Target, a RelE/ParE family toxin of a type II toxin-antitoxin system from Cytophagales: MTDIYFSQEAEQQLEEIVNYLSENWSEQVKINFLALLADKLQLIVQMPEMYRRSEKREGLRECVLNRQTVLYYKTTPDSIEVVALLSARRGPDE

Starting binder, a nanobody (VHH) of 122 residues: QVQLQESGGGLVQAGGSLRLSCAASGTDLKIDAVGWYRQAPGKERELVAGIRPGVVKRYADSVKGRFTISRDNAKNTVYLQMNSLKPEDTAVYYCAVGVYGVTFRESDFDYWGQGTQVTVSS

The site lay across the target's N-terminal strand, I4 to F6, and two helical stretches, E11 to V18 and E27 to V45, with hydrophobic side chains flanked by acidic ones. Numbering is sequential along each chain, with no antibody scheme applied. All structures and binding outcomes described here were computed, and none was measured.

In the starting binder, CDR1 placed I31 against target A35 and K30 in a salt bridge with target D39. In CDR2, V55 lay against target V45 and V56 against Y5 and F6. Binder K57 paired with target D3 and made a backbone hydrogen bond to I4, while R52 and R58 both paired with target E11. CDR3 set Y100 on target I31, V102 on L14, E15 and L34, and R105 in a salt bridge with E15. Each round was made from, and compared with, the working design, meaning the best up to that point.

Round 1 combined Y100→G and R105→L in CDR3, for a predicted loss. The variant could not be placed reliably on the target. It lacked both the ring that had covered target I31 and the charge that had paired with E15, and either absence could have been responsible.

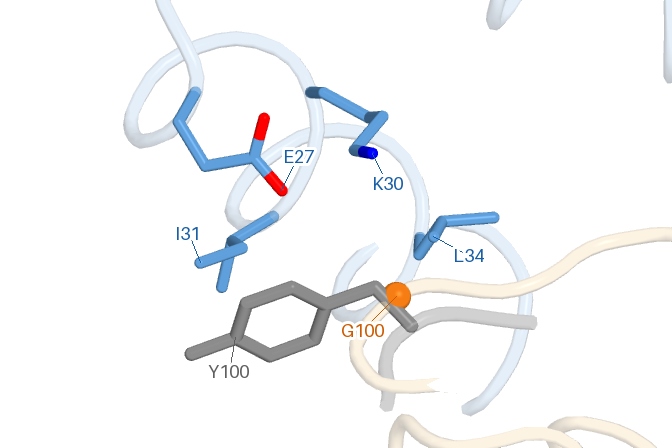
Y100→G near target E27, K30, I31 and L34, with the old side chain gray, the new one orange and target residues blue. These views use one predicted model apiece and draw its polar contacts as dashes; the text follows the consensus of the predictions, so the two can differ.

In round 2, V102→F brought a predicted loss and left the binding arrangement uncertain. Valine had fitted against target L14, E15 and L34, where a phenyl ring may have been too bulky.

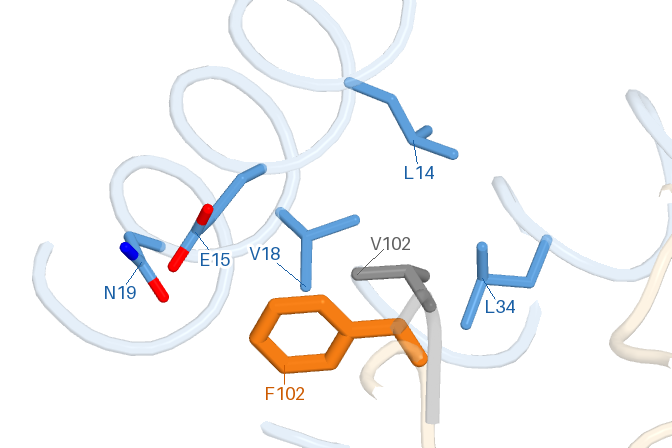
V102→F near target L14, E15, V18, N19 and L34.

Round 3 paired V56→D with R105→A, and a loss was predicted, with no dependable model of the complex. Aspartate put a charge where valine had met the rings of target Y5 and F6, and alanine could not form the salt bridge to E15. The two effects were not separated.

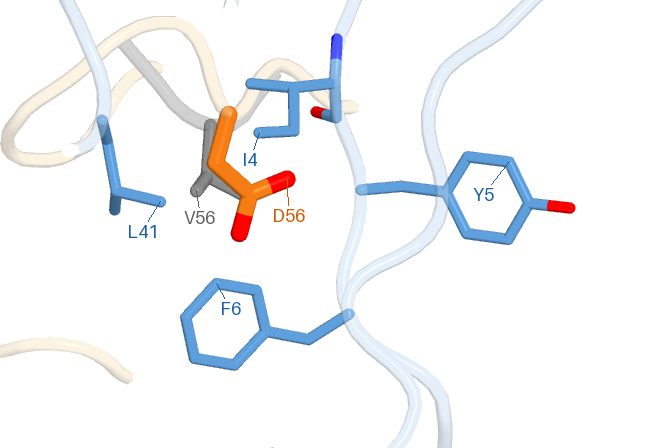
V56→D, laid onto the earlier design's pose, near target I4, Y5, F6 and L41.

R58→K and Y100→F, in round 4, gave a predicted loss. No trustworthy pose emerged, although lysine kept the charge that had faced target E11 and phenylalanine kept the ring that had rested on target I31. The earlier contacts offered no clear explanation.

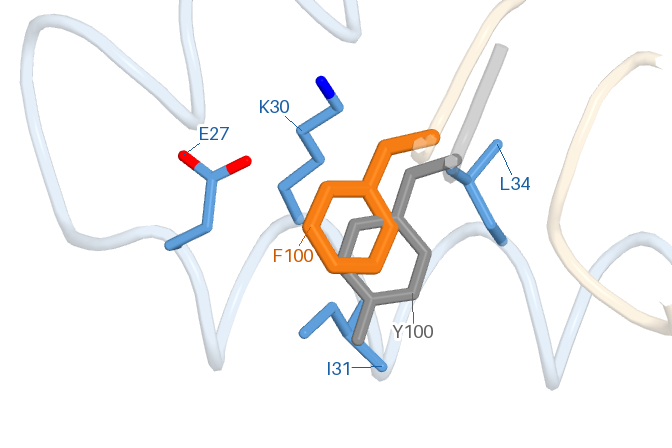
Y100→F near target E27, K30, I31 and L34.

Round 5 made the CDR2 substitution R52→I and produced a predicted gain. The salt bridge to target E11 disappeared, the isoleucine only grazed L14, and binder T103 came to rest against E15. With R58 also serving E11, a second arginine may have been unnecessary, and a smaller side chain may have let the loops settle better. This variant became the working design.

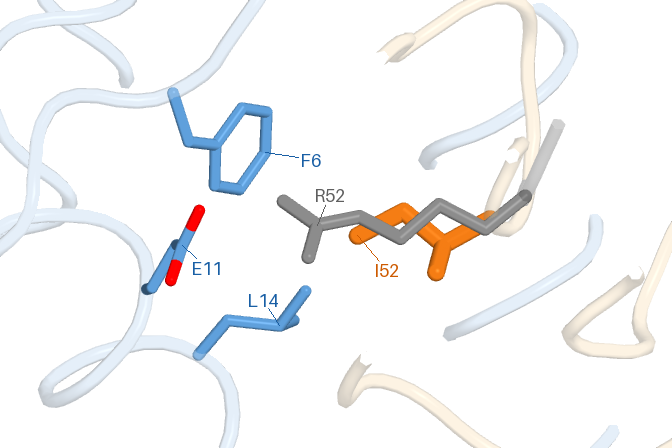
R52→I near target F6, E11 and L14.

Round 6 tried V102→F on this new background, with a predicted loss. Valine had by then been lying against target L14, E15 and V18, whereas the phenylalanine variant could not be positioned with confidence. Limited room between the helices was again a plausible cause.

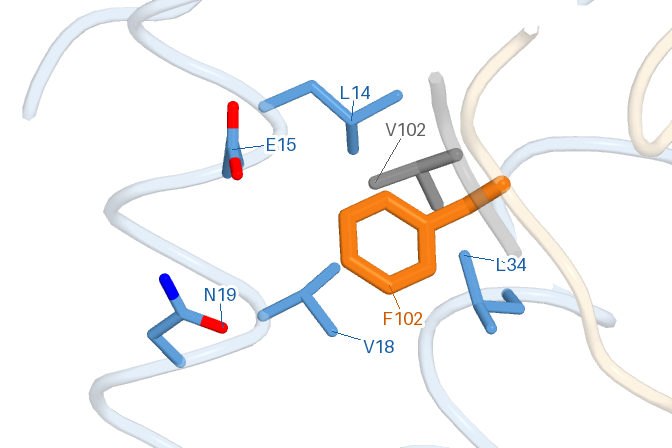
V102→F near target L14, E15, V18, N19 and L34.

Round 7 joined P53→L in CDR2 with Y100→N in CDR3, and the predicted gain was large. Proline had only skimmed target L34, A38 and L41, but leucine nestled among F6, L34, L37 and L41, a hydrophobic patch well suited to its branched side chain. Binder V55 also reached target L41. Tyrosine had contacted target I31 and made a hydrogen bond to target K30 involving the backbone, while asparagine merely brushed those two and E27. Binder V102 left target E15, and binder D108 was no longer close to that like charge. The added hydrophobic burial was a likely contributor, though this round alone could not apportion credit. Both substitutions were carried forward.

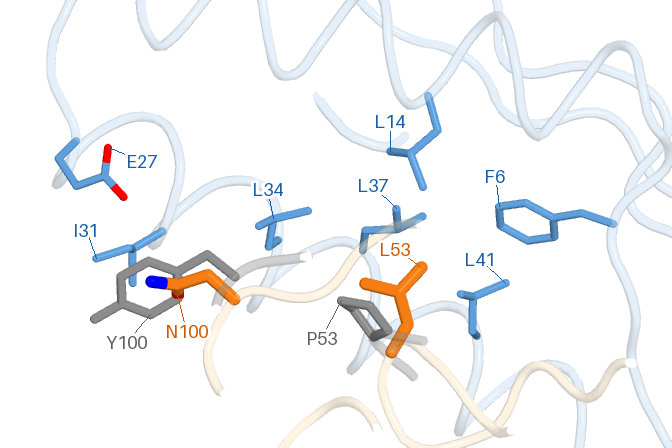
P53→L and Y100→N near target F6, L14, E27, I31, L34, L37 and L41.

In round 8, R105→H made no appreciable difference to predicted binding and was not kept. The salt bridge to target E15 gave way to a glancing contact from the shorter, largely uncharged histidine, suggesting that this ion pair contributed little here.

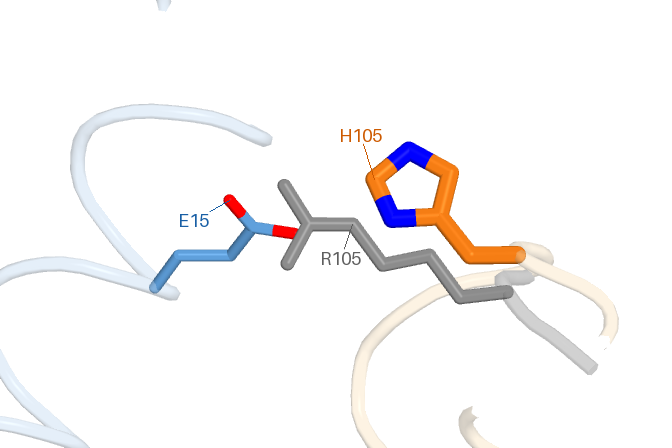
R105→H near target E15.

A large predicted loss followed R58→T in round 9, and the complex could no longer be modelled reliably. Threonine had neither the reach nor the charge to pair with target E11. With R52 already replaced, it had probably removed that glutamate's only positive partner.

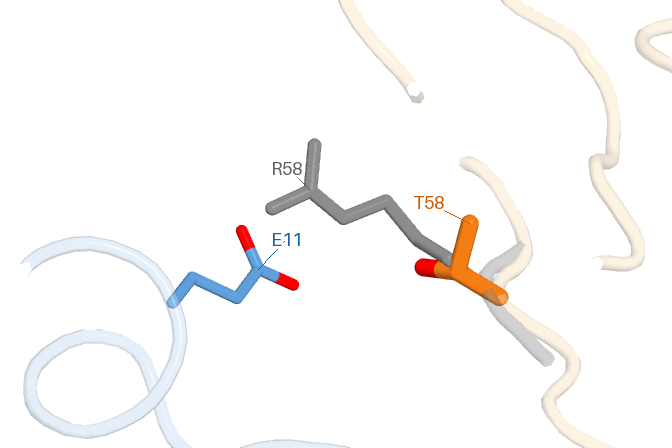
R58→T, laid onto the earlier design's pose, near target E11.

Round 10 introduced V56→R, at a large predicted loss, and yielded no convincing pose. Valine had presented a compact nonpolar surface to target Y5 and F6. Taken with the earlier aspartate variant, the result suggested that this strand contact tolerated charge of either sign poorly.

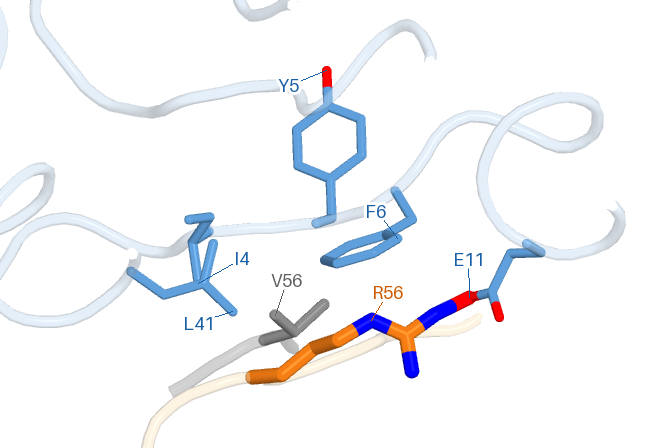
V56→R near target I4, Y5, F6, E11 and L41.

Round 11 combined R58→Y and N100→Y, giving a predicted loss. The binder adopted a different pose, in which Y58, instead of pairing with target E11, hydrogen-bonded to E27 and lay against target K30, I31 and L34. Asparagine 100 had lightly touched that same region, but the restored tyrosine at 100 found no consistent partner.

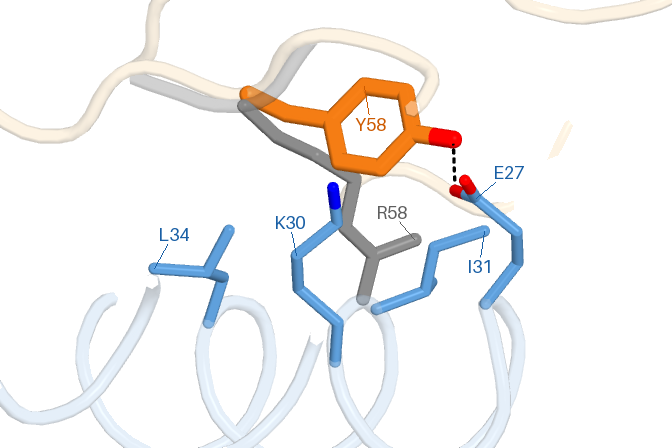
R58→Y, with the old binder laid onto the new pose, near target E27, K30, I31 and L34.

Predicted binding was essentially unchanged by R58→K alone in round 12. Lysine preserved the salt bridge to target E11 and also lay against that residue, while binder R105 added packing with E15. A long, positive side chain of either kind appeared sufficient on this background. The working design retained arginine.

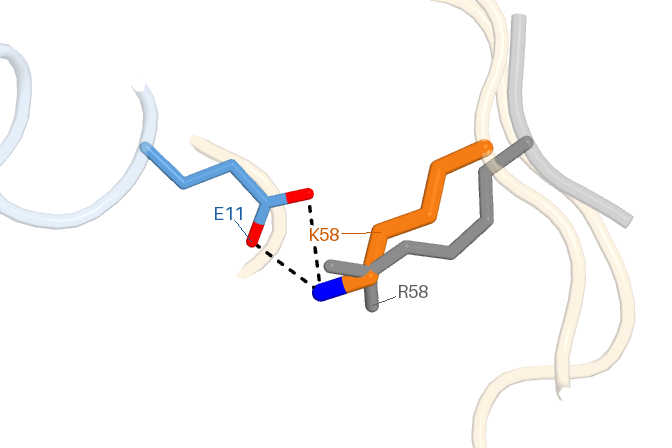
R58→K near target E11.

Round 13 tested F104→N in CDR3, with neither gain nor loss predicted. Phenylalanine had made only slight contact with target E11, and asparagine made none that persisted. Binder L53 meanwhile traded target F6 for A38. Position 104 seemed peripheral, and the substitution was not adopted.

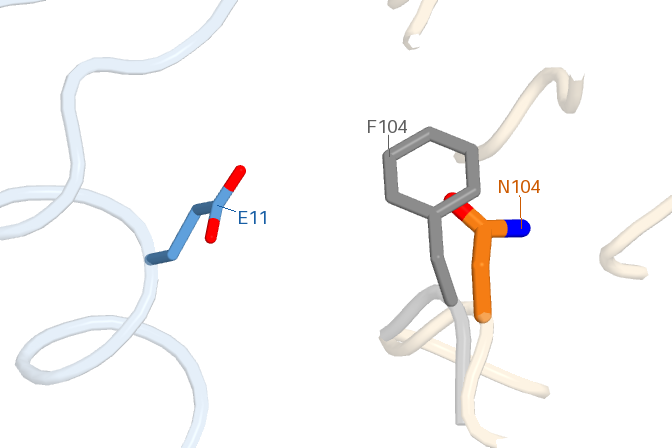
F104→N near target E11.

In round 14, L53→Y together with V102→F led to a large predicted loss. Tyrosine kept the leucine's partners, target F6, L34, L37 and L41, and added L14 and A38. Phenylalanine kept target V18 and L34 but exchanged L14 for E15, and binder V56 reached target I4. Wider contact thus did not mean a better fit, perhaps because two rings crowded the surface around L14 and L34. Since V102→F had already fared poorly alone, the tyrosine's own effect remained unknown.

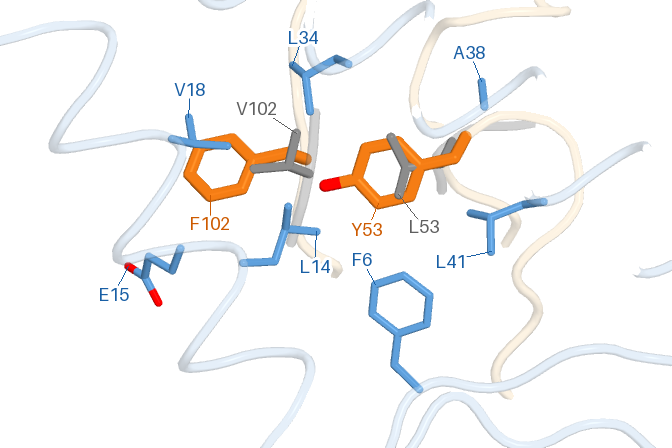
L53→Y and V102→F near target F6, L14, E15, V18, L34, A38 and L41.

Round 15 made R58→Y by itself, and the outcome was a predicted loss. The pose shifted, with the tyrosine again hydrogen-bonding to target E27 and lying on target K30, I31 and L34. These contacts apparently did not make up for the E11 salt bridge, which may have helped to orient the binder.

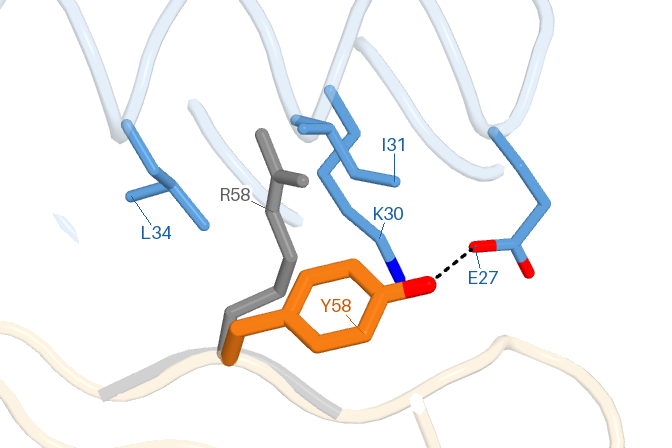
R58→Y, with the old binder laid onto the new pose, near target E27, K30, I31 and L34.

The reversion L53→P in round 16 registered a predicted loss. Of the leucine's partners, proline held only target L34, releasing F6, L37 and L41, and binder V102 lost its contact with L34. CDR1 moved into contact, with binder K30 on target A38 and binder I31 on L34 and A35, but evidently did not compensate. With N100 left in place, this round showed that the leucine contributed in its own right.

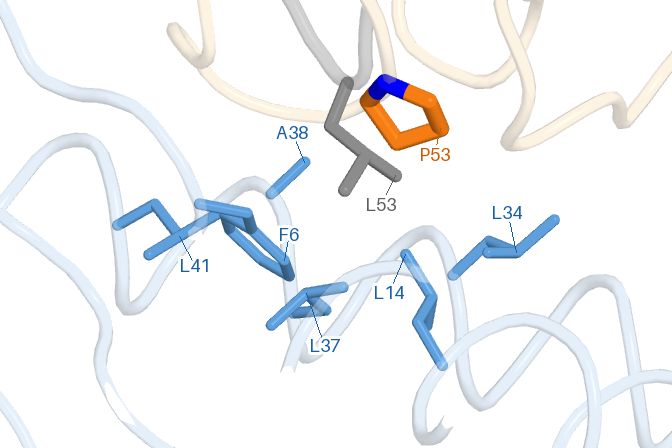
L53→P near target F6, L14, L34, L37, A38 and L41.

Round 17 made I31→L in the binder's CDR1, for a predicted gain. Isoleucine had no stable target contact in the working design, whereas leucine lay against target L34 and A35. Branching one carbon farther from the backbone may have helped it reach that helix. Binder L53 added target A38, and the gain came despite binder D108 again approaching the like-charged target E15. The substitution entered the working design.

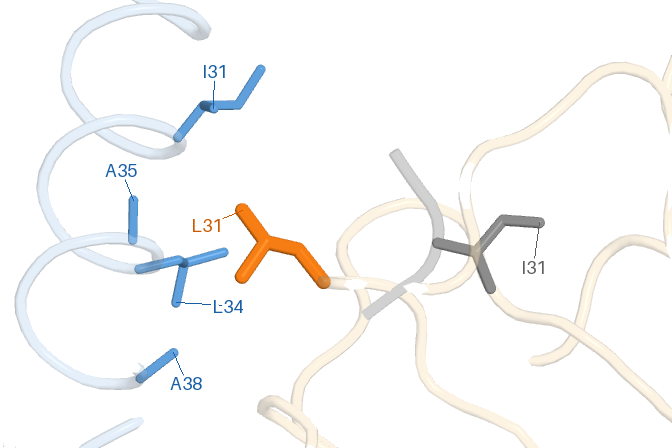
Binder I31→L, with the old binder laid onto the new pose, near target I31, L34, A35 and A38.

V102→P and R105→S, in round 18, resulted in a predicted loss. Proline stayed on target V18 and L34 but lost L14, and serine made no lasting contact in place of the E15 salt bridge. Relief of the close approach between binder D108 and target E15 did not offset these changes. The earlier tolerance of histidine at 105 hinted that proline was the costlier substitution, but neither was tested alone.

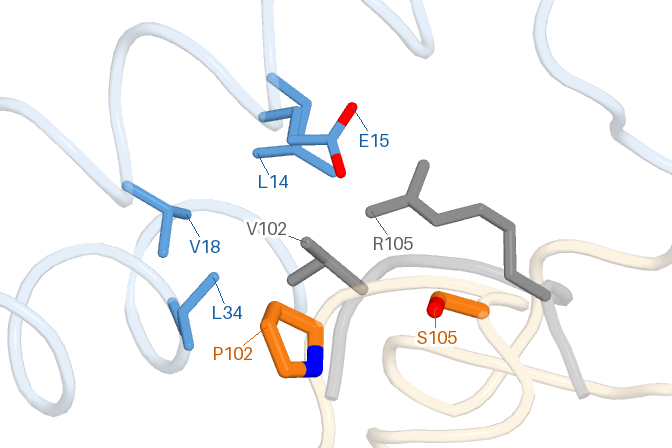
V102→P and R105→S near target L14, E15, V18 and L34.

The best design overall came from round 17 and carried I31→L, R52→I, P53→L and Y100→N. It showed a large predicted gain over the starting binder, with a confidently modelled interface.

Final binder: QVQLQESGGGLVQAGGSLRLSCAASGTDLKLDAVGWYRQAPGKERELVAGIILGVVKRYADSVKGRFTISRDNAKNTVYLQMNSLKPEDTAVYYCAVGVNGVTFRESDFDYWGQGTQVTVSS

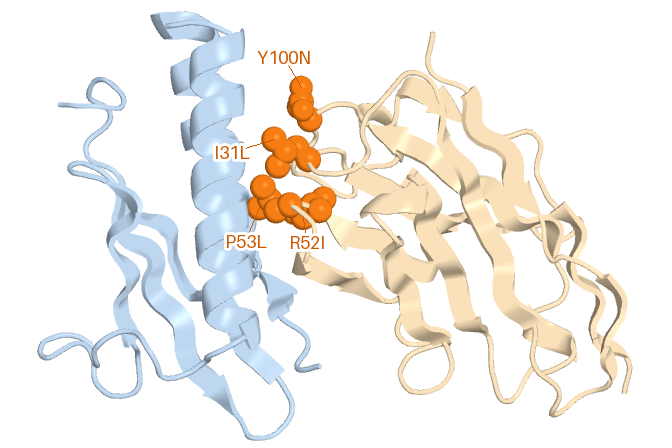
The whole final complex, with the target pale blue, the binder pale orange and side chains that differ from the start as orange spheres.

The predictions favored a binder that covered this target's hydrophobic surface with medium-sized aliphatic side chains. Leucine at 53 was central, meeting target F6, L34, L37, A38 and L41, and leucine at 31 extended the cover to A35. Valine suited position 102, against target L14, V18 and L34, and position 56, against Y5 and F6. Isoleucine was preferred to arginine at 52. Binder V55, on target I4, L41, Q42 and V45, and K57, bound to D3 and the I4 backbone, also carried the modelled interface but were never varied.

Among the charged contacts tested, the predictions most clearly favored arginine or lysine at 58, opposite target E11. The pairing of binder R105 with target E15 appeared less important, position 104 tolerated a polar residue, and N100, finally resting on target I31, was never assessed alone. The changes to avoid, on these predictions, were charge at 56, an uncharged side chain at 58, proline at 53 and a bulky aromatic ring at 102.